Target: DUF985 domain-containing protein from Bacteroidota.

Target sequence: MQLLNLLNKYRMNASKLIQELNLQPHPEGGYYKETYRGEPRIKLDNGKERNSSTAIYYMLTNEDKSHFHKVLSDEIWLFHQGETIIIYEIDQHGELVTHLLGINFSKGESPQIVIPKGNWFAAQIESKTGFSLVSCIVAPGFEFEDFILANKQELLSQYSKYHDIISEMSL

Starting minibinder sequence: NKLSEKEKRKMLRKIQKDTFKEAFKKKKEPDPEVVSKAFKEVYRKIIEKGYGQDDQAMFMKEMQKFSPKLMKKIKKKEKKEEQ

The predicted pose of the binder on its target:
């Protein structure tokens, strides 16, 4: 109910929405707040333990990018409101896959996108204005020890045929 | 020769202090975008210095400990301007 009421006041600028949802800067770019951390513990293949899942609110403005990064768990992106998000993923075969996160189904947008664990990905708003609010769910749950922010030069050397996108979307 | 945890935290605090001081130098009042750019610059410097994954994670967690307090200060200032 509270989140719906804030979204119905969508006329608020991005700065006010960041304040109303108590969002924080994220190392990848954009703004987030963790809203859920599941109590059951899951043991990973590397012997470490994680919560069953975590969820965040995540927001990109036209000034922000989610810079190329990877996590060691699957990450689900769930569109809520705003501009279409373009997600660039380098898959397990080293190929660039582009996703459109949004609700315009006739234009090939999907409101739910899954990024498999270990794949590099980045995101930005398709339009030059506005913002987008989504949720991101990571299962098994997120810890910063699982988060790897790309080094631009290293990523360029590995995937030179995607030079322009990597250059634009790496920190 | 590896740095101790105490030395690593001291280096992070210096990077953070210098970066935030420069970020706010030209602004009369902070806003979320200035704060976001300052955090981004800290993370860029951490990556550039070549710290390992566990050290980067520790630094990110340290930066995120103080983020709520800073964002709350911005929230208070913006509410005053609305009134």
């Amino acid at each position: 109910m509270q989140l719906l009421n804030l979204l119905n006041k969508y006329r608020m600028n991005a700065s006010k929405l960041i304040q109303e949802l108590n969002l924080q800067p994220h190392p990848e770019g954009g703004y987030y707040k963790e809203t859920y951390r599941g109590e059951p513990r899951i043991k990973l293949d590397n012997g470490k333990e994680r919560n069953s899942s975590t969820a965040i609110y995540y927001m990109l403005t036209n000034e922000d990018k989610s810079h190329f990064h990877k996590v060691l768990s699957d990450e689900i992106w769930l569109f809520h409101q705003g501009e279409t998000i373009i997600i660039y993923e380098i898959d397990q075969h080293g190929e660039l896959v582009t996703h459109l996160l949004g609700i315009n189904f006739s234009k090939g947008e999907s409101p739910q996108i899954v990024i498999p664990k270990g794949n590099w990905f980045a995101a930005q708003i398709e339009s030059k204005t506005g913002f987008s609010l989504v949720s991101c769910i990571v299962a098994p749950g997120f810890e910063f020890e699982d988060f790897i922010l790309a080094n631009k030069q290293e990523l360029l050397s590995q995937y030179s045929k995607y030079h322009d996108i990597i250059s634009e979307m790496s920190l | 020769n590896k740095l101790s945890e105490k030395e690593k935290r001291k280096m992070l605090r210096k990077i953070q202090k210098d970066t935030f001081k420069e970020a706010f130098k030209k602004k009369k009042e902070p806003d979320p975008e200035v704060v976001s750019k300052a955090f981004k610059e800290v993370y860029r410097k951490i990556i550039e210095k070549g710290y390992g994954q566990d050290d980067q994670a520790m630094f990110m967690k340290e930066m995120q400990k103080f983020s709520p307090k800073l964002m709350k200060k911005i929230k208070k200032k913006e509410k005053k301007e609305e009134q």

All structures and binding outcomes described here were computed, and none was measured in an experiment.

## Trial 1

Tyr43→Met changed a residue in the binder's second helix that rested against the target's Pro27. The substitution was predicted to boost binding and gave a new running best. Met43 kept the Pro27 contact and also reached the target's Leu149, although the binder's Gln53 lost a hydrogen bond to the target backbone. A flexible, nonpolar chain probably fitted between these hydrophobic residues better than a rigid ring.

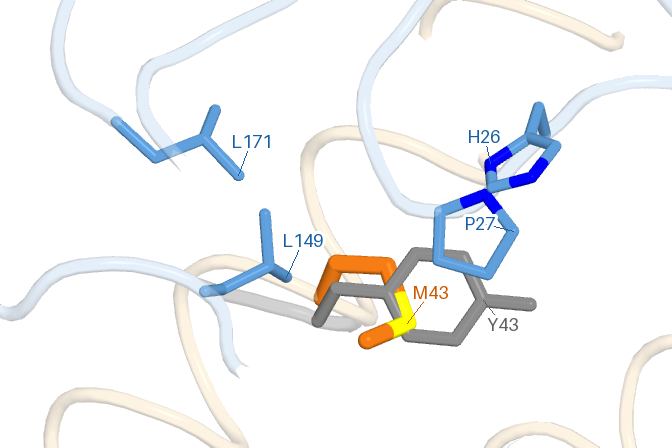
Tyr43→Met near the target's Pro27 and Leu149, with the old side chain in gray, the new one in orange and target residues in blue. Throughout, dashed lines are the polar contacts of just the one model drawn; the text counts only contacts that most of the models share.

## Trial 2

At the start of the same helix, Pro32→Val replaced a residue that touched the target's Ile18 and Tyr31 and made a backbone hydrogen bond to Tyr31. Predicted binding rose, and Val32 was carried forward. It kept the Tyr31 interactions but left Ile18, while the binder's Lys40 gained a salt bridge to the target's Asp64. Removing proline's backbone constraint may have let the helix settle differently, but the local contacts offered no clear explanation.

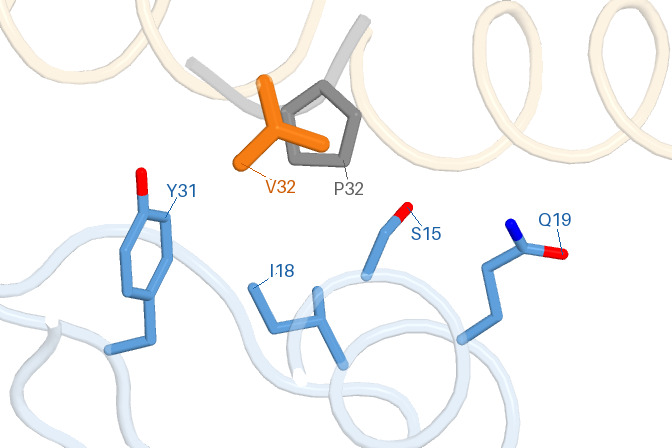
Pro32→Val beside the target's Ser15, Ile18, Gln19 and Tyr31.

## Trial 3

Lys40→Leu, Arg44→Lys and Pro68→Lys were made together. Lys40 had paired with the target's Asp64, both it and Arg44 had touched the target's Leu171, and Pro68, in the binder's third helix, had lain against the target's Gln24.

The combination was predicted to boost binding and became the running best. Leu40 gave up the salt bridge and sat against Gly29 and Leu171, while Lys44 and Lys68 kept their predecessors' partners. Leucine may have suited that nonpolar patch, and removing a proline may have steadied the third helix, but no substitution could be credited individually.

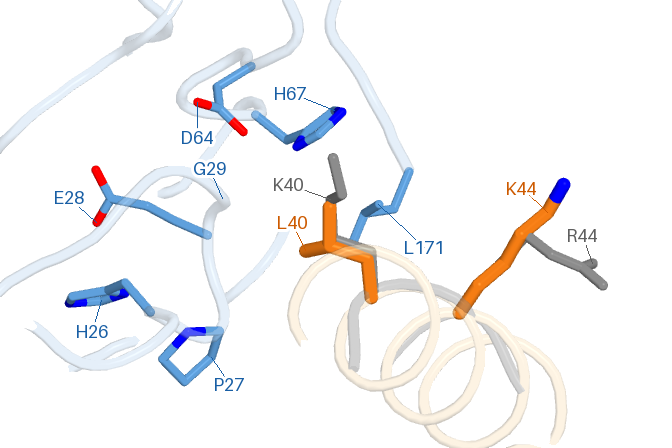
Lys40→Leu and Arg44→Lys near the target's Gly29, Asp64 and Leu171.

## Trial 4

This trial combined Glu33→Arg, Ile47→Glu and Asp54→Gln. On the target, Glu33 had grazed Tyr31 and Glu63, Ile47 had contacted Leu149, Asn151 and Leu171, and Asp54 had just reached Glu145.

Predicted binding stayed about level, so the set was dropped. Arg33 formed a salt bridge with Glu63, Glu47 hydrogen-bonded to Asn151 but left both leucines, and Gln54 remained peripheral. The polar gains may have offset the lost hydrophobic packing.

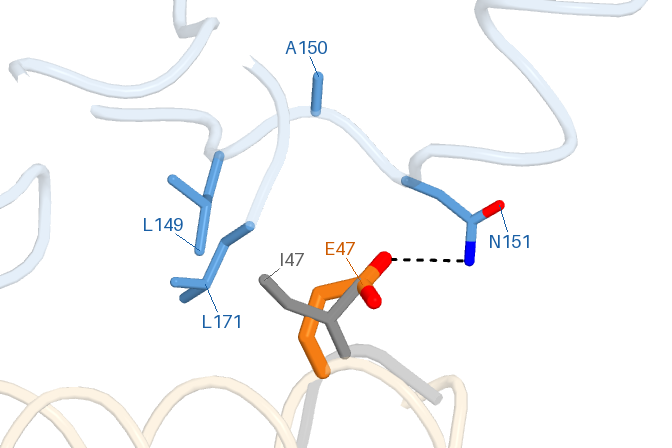
Ile47→Glu beside the target's Leu149, Asn151 and Leu171.

## Trial 5

Phe39→Gly, Lys68→Glu and Lys73→Glu came next. Phe39 had covered the target's Pro25 and Pro27, Lys68 had touched its Gln24, and Lys73 had no lasting partner. The model showed little difference in binding, and the running best stood. Gly39 and Glu73 made no stable contact, while Glu68 still met Gln24. The phenyl ring thus appeared dispensable, unless the charge reversals masked its loss.

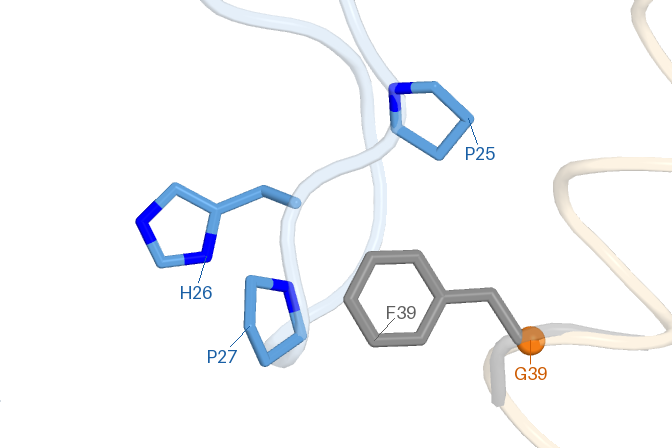
Phe39→Gly near the target's Pro25, His26 and Pro27.

## Trial 6

Gln53→Asn shortened a third-helix side chain that hydrogen-bonded to the backbone of the target's Glu145 and leaned on its Ile148. It was predicted to leave binding essentially unchanged and was not kept. Asn53 preserved the hydrogen bond without reaching Ile148, suggesting that this packing contributed little.

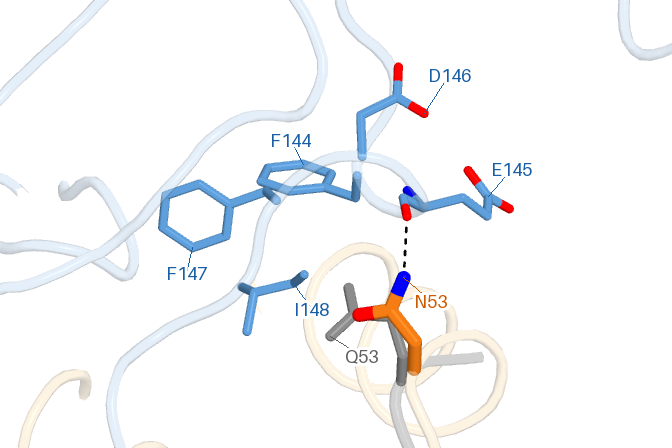
Gln53→Asn near the target's Glu145 and Ile148.

## Trial 7

Ser36→Ala removed the hydroxyl from a binder residue nestled against the target's Pro25 and Tyr31. With predicted binding much the same, serine stayed. Ala36 touched the same partners, so the hydroxyl was probably unnecessary. Nearby, the binder's Val32 exchanged its hydrogen bond to Tyr31 for packing against Tyr31 and Ile18.

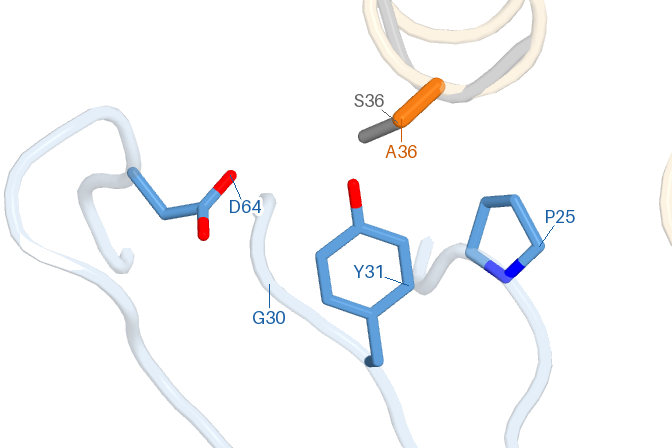
Ser36→Ala beside the target's Pro25 and Tyr31.

## Trial 8

Asp31→Thr altered a binder loop residue with no persistent target contact. No appreciable effect on binding was predicted, and the substitution was set aside. Thr31 also stayed clear of the target, which likely explained why losing the charge mattered so little.

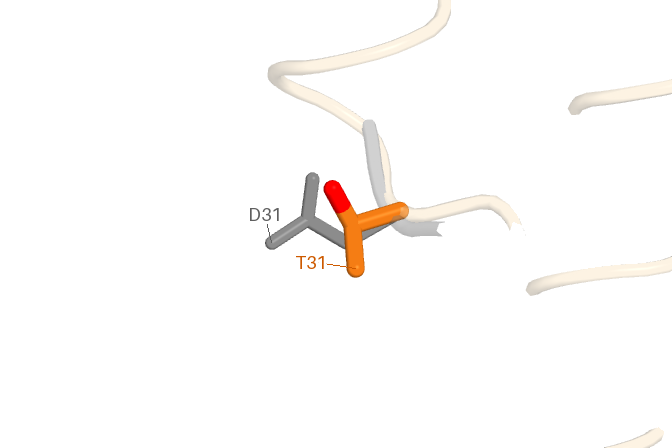
Asp31→Thr, with no target residue close enough to be drawn.

## Trial 9

Phe39→Leu, Leu40→Tyr and Lys44→Arg all fell in the binder's second helix. Phe39 had contacted the target's Pro25 and Pro27, Leu40 its Gly29 and Leu171, and Lys44 also Leu171.

Together they were predicted to diminish binding and were discarded. Leu39 reached only Pro25. Tyr40 stayed on Gly29 and hydrogen-bonded to the target's Gly30 backbone but left Leu171, which Arg44 only brushed. Since glycine had been tolerated at position 39, weaker packing around Leu171 was a plausible cause, though the substitutions were not separated.

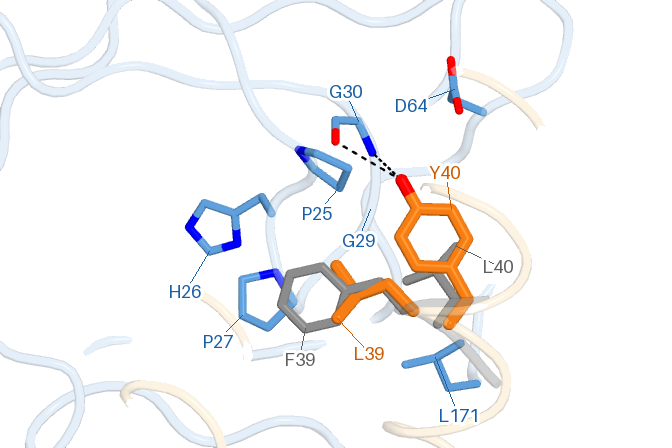
Leu40→Tyr and Phe39→Leu near the target's Pro25, Pro27, Gly29, Gly30 and Leu171.

## Trial 10

Val32→Ile was joined by Ile47→Val and Lys68→Gln. In the running best, Val32 lay against the target's Ser15 and Gln19 and hydrogen-bonded through its backbone to Tyr31. Ile47 met the target's Leu149, Asn151 and Leu171, and Lys68 its Gln24.

Computed binding hardly moved, and none was adopted. Ile32 added packing on Ile18 and Tyr31 but lost the hydrogen bond, Val47 fell short of Leu171, and Gln68 only skimmed Gln24. Small gains and losses may have cancelled.

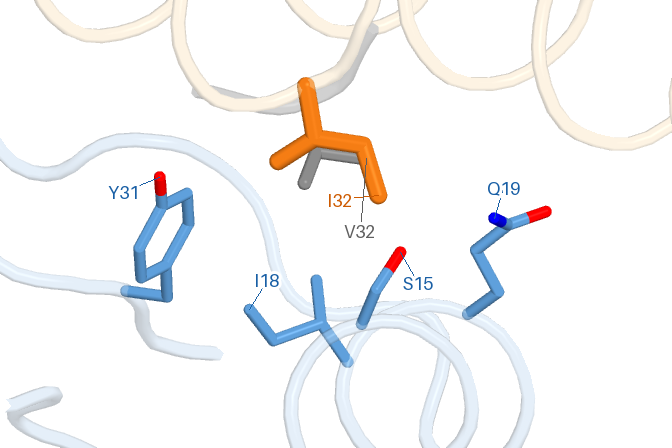
Val32→Ile among the target's Ser15, Ile18, Gln19 and Tyr31.

## Trial 11

Ala57→Phe enlarged a third-helix residue that sat against the target's Phe144 and Glu145. This single change was predicted to diminish binding, so alanine remained. Phe57 touched the same residues, but the binder's Lys61 lost both its Phe144 contact and its salt bridge to Glu145, and Ile47 lost touch with the target's Leu171. The ring probably crowded a spot where the helix needed to lie close.

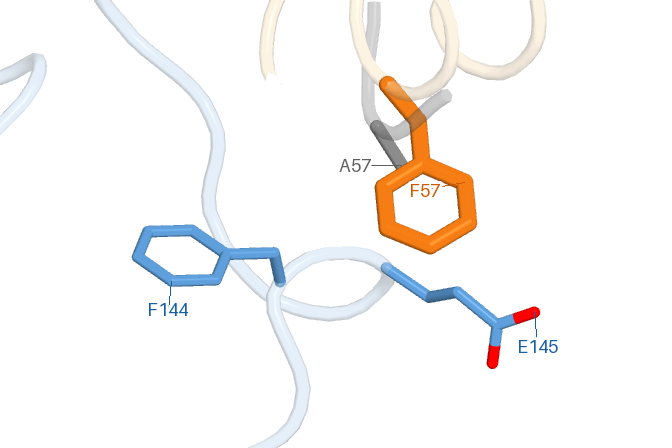
Ala57→Phe against the target's Phe144 and Glu145.

## Trial 12

Glu33→Leu, Phe39→Tyr and Lys44→Pro were tested as a set. Glu33 had been at the fringe of the target's Tyr31 and Glu63, Phe39 on its Pro25 and Pro27, and Lys44 on its Leu171.

The prediction was for greatly diminished binding, and the set was rejected. The model could not place the binder reliably, so no new contacts could be read. Pro44 was the likeliest culprit, because proline in mid-helix breaks backbone hydrogen bonding, but the other substitutions could have contributed.

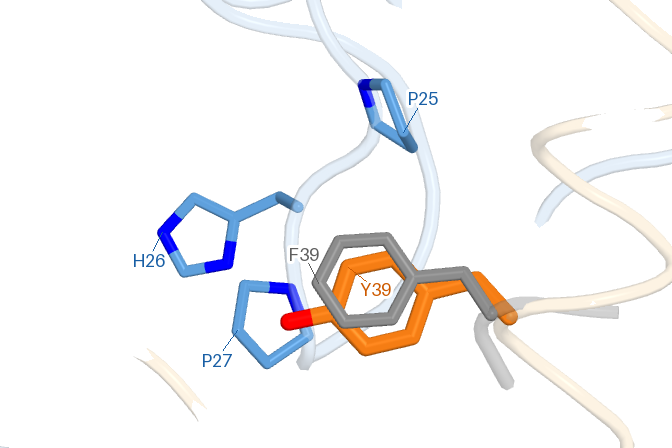
Phe39→Tyr near the target's Pro25, His26 and Pro27.

## Trial 13

Glu33→Lys reversed the charge of the binder residue loosely adjoining the target's Tyr31 and Glu63. Binding was predicted to hold steady, and the running best was retained. Lys33 formed a salt bridge with Glu63, as arginine had. Such a pair at the interface edge may gain little over contact with water.

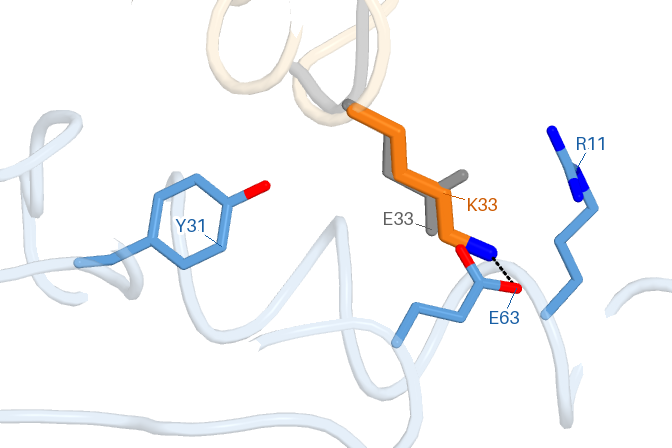
Glu33→Lys near the target's Tyr31 and Glu63.

## Trial 14

This trial brought together Ser36→Ile, Lys75→Gly and Glu78→Leu. Ser36 had touched the target's Pro25 and Tyr31. In the third helix, Lys75 had hydrogen-bonded to the target's Gln19 and Asn22, and Glu78 to Gln19.

The variant roughly matched the running best in predicted binding and was not taken forward. Ile36 additionally reached the target's Gly29 and Gly30, Gly75 kept only a backbone hydrogen bond to Gln19, and Leu78 rested against Gln19. The binder's Leu40 and Met43 lost their respective contacts with Leu171 and Leu149. Extra packing at position 36 may have balanced these losses.

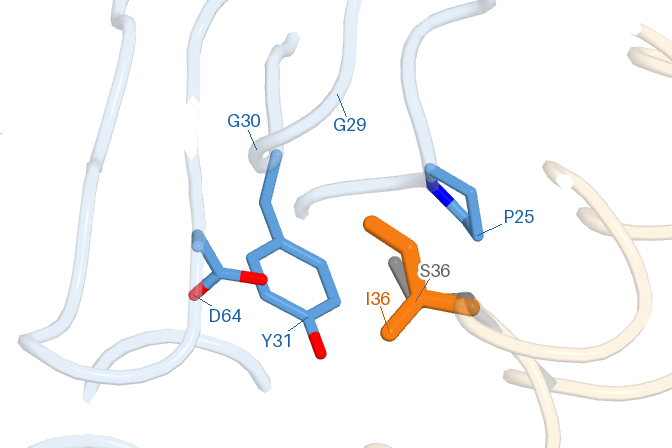
Ser36→Ile beside the target's Pro25, Gly29, Gly30 and Tyr31.

## Trial 15

Gln53→Leu put a nonpolar side chain where glutamine had contacted the target's Ile148 and hydrogen-bonded to its Glu145 backbone. Predicted binding was neither boosted nor diminished to any clear degree, and glutamine stayed. Leu53 kept only the Ile148 packing. Taken with the asparagine result, this suggested that neither interaction was individually essential.

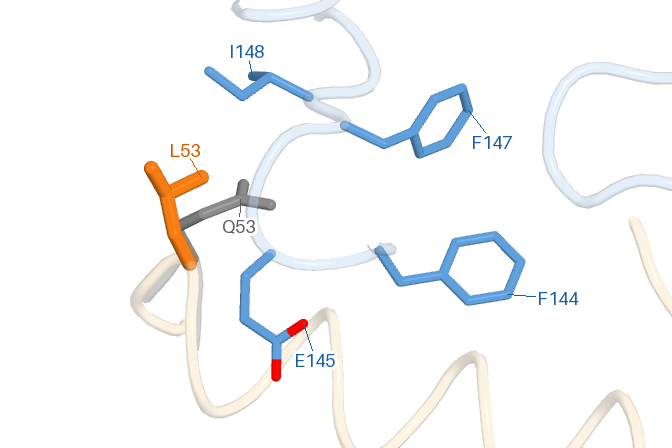
Gln53→Leu near the target's Glu145 and Ile148.

## Trial 16

Glu33→Asp shortened the binder's acidic side chain at the margin of the target's Tyr31 and Glu63. Again the predicted effect on binding was negligible, and the change was dropped. Asp33 only grazed Tyr31 and no longer reached Glu63, implying that the nearby like charge had cost little.

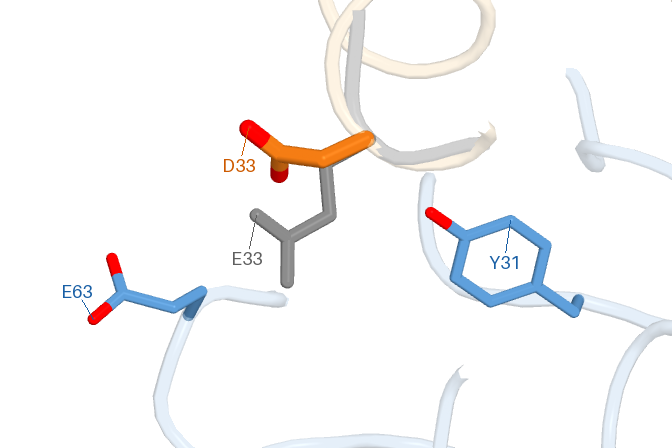
Glu33→Asp near the target's Tyr31 and Glu63.

## Trial 17

Phe39→Arg, Ala57→Tyr and Glu78→Lys spanned both contacting helices. Phe39 had lain over the target's Pro25 and Pro27, Ala57 had adjoined its Phe144 and Glu145, and Glu78 had hydrogen-bonded to its Gln19.

These substitutions were predicted to diminish binding and were not kept. Arg39 touched only Pro27, and Lys78 scarcely reached Gln19. Tyr57 kept alanine's partners, but the binder's Lys61 lost Phe144 and Met43 lost Pro27. The resemblance to Ala57→Phe pointed to crowding at position 57, although Arg39 and Lys78 could have shared the blame.

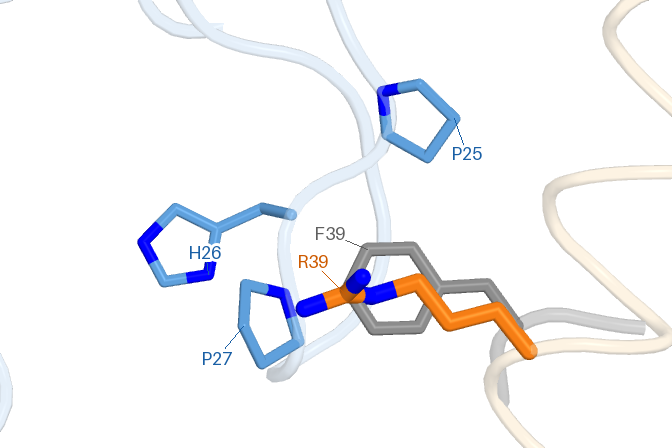
Phe39→Arg near the target's Pro25, His26 and Pro27.

## The overall best design

The best design came from trial 3 and carried Pro32→Val, Lys40→Leu, Tyr43→Met, Arg44→Lys and Pro68→Lys. It had a confidently modelled interface and was predicted to bind far better than the starting design.

Final sequence: NKLSEKEKRKMLRKIQKDTFKEAFKKKKEPDVEVVSKAFLEVMKKIIEKGYGQDDQAMFMKEMQKFSKKLMKKIKKKEKKEEQ

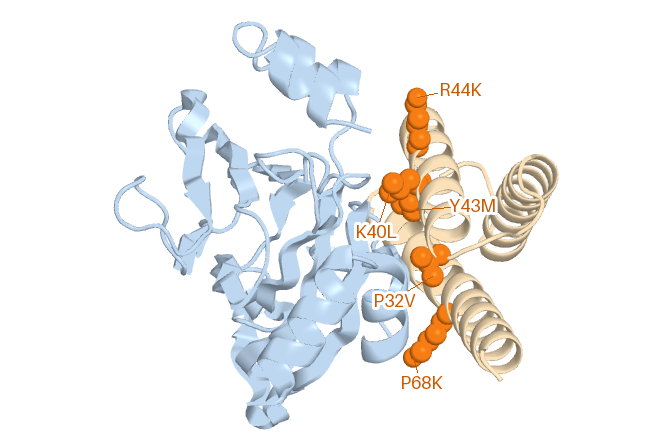
The whole final complex, with the target in pale blue, the binder in pale orange and side chains that differ from the start as orange spheres.

## What this target wants from a binder

The predictions favored two intact helices covering the target's Pro25, Pro27, Phe144, Leu149 and Leu171. On the binder's second helix, they favored a flexible hydrophobic residue at 43, bridging Pro27 and Leu149, and valine over proline at 32. Leu40, Lys44 and Ile47 covered Leu171 in the best design, though their separate contributions were not established.

On the third helix, the predictions favored a small residue at 57, with Lys61 beside it reaching the target's Phe144 and Glu145. Met60 on Pro27, Phe144 and Phe147, Gln64 hydrogen-bonded to Tyr32, and Met71 on Gln24 and Pro25 also carried the modelled interface but were never varied.

Binder positions 31, 33, 36 and 53 tolerated single substitutions, and a salt bridge to the target's Glu63 brought no predicted gain. The clearest thing to avoid was an aromatic ring at 57. Combined substitutions also cautioned against proline within the second helix and against giving up the packing around Leu171.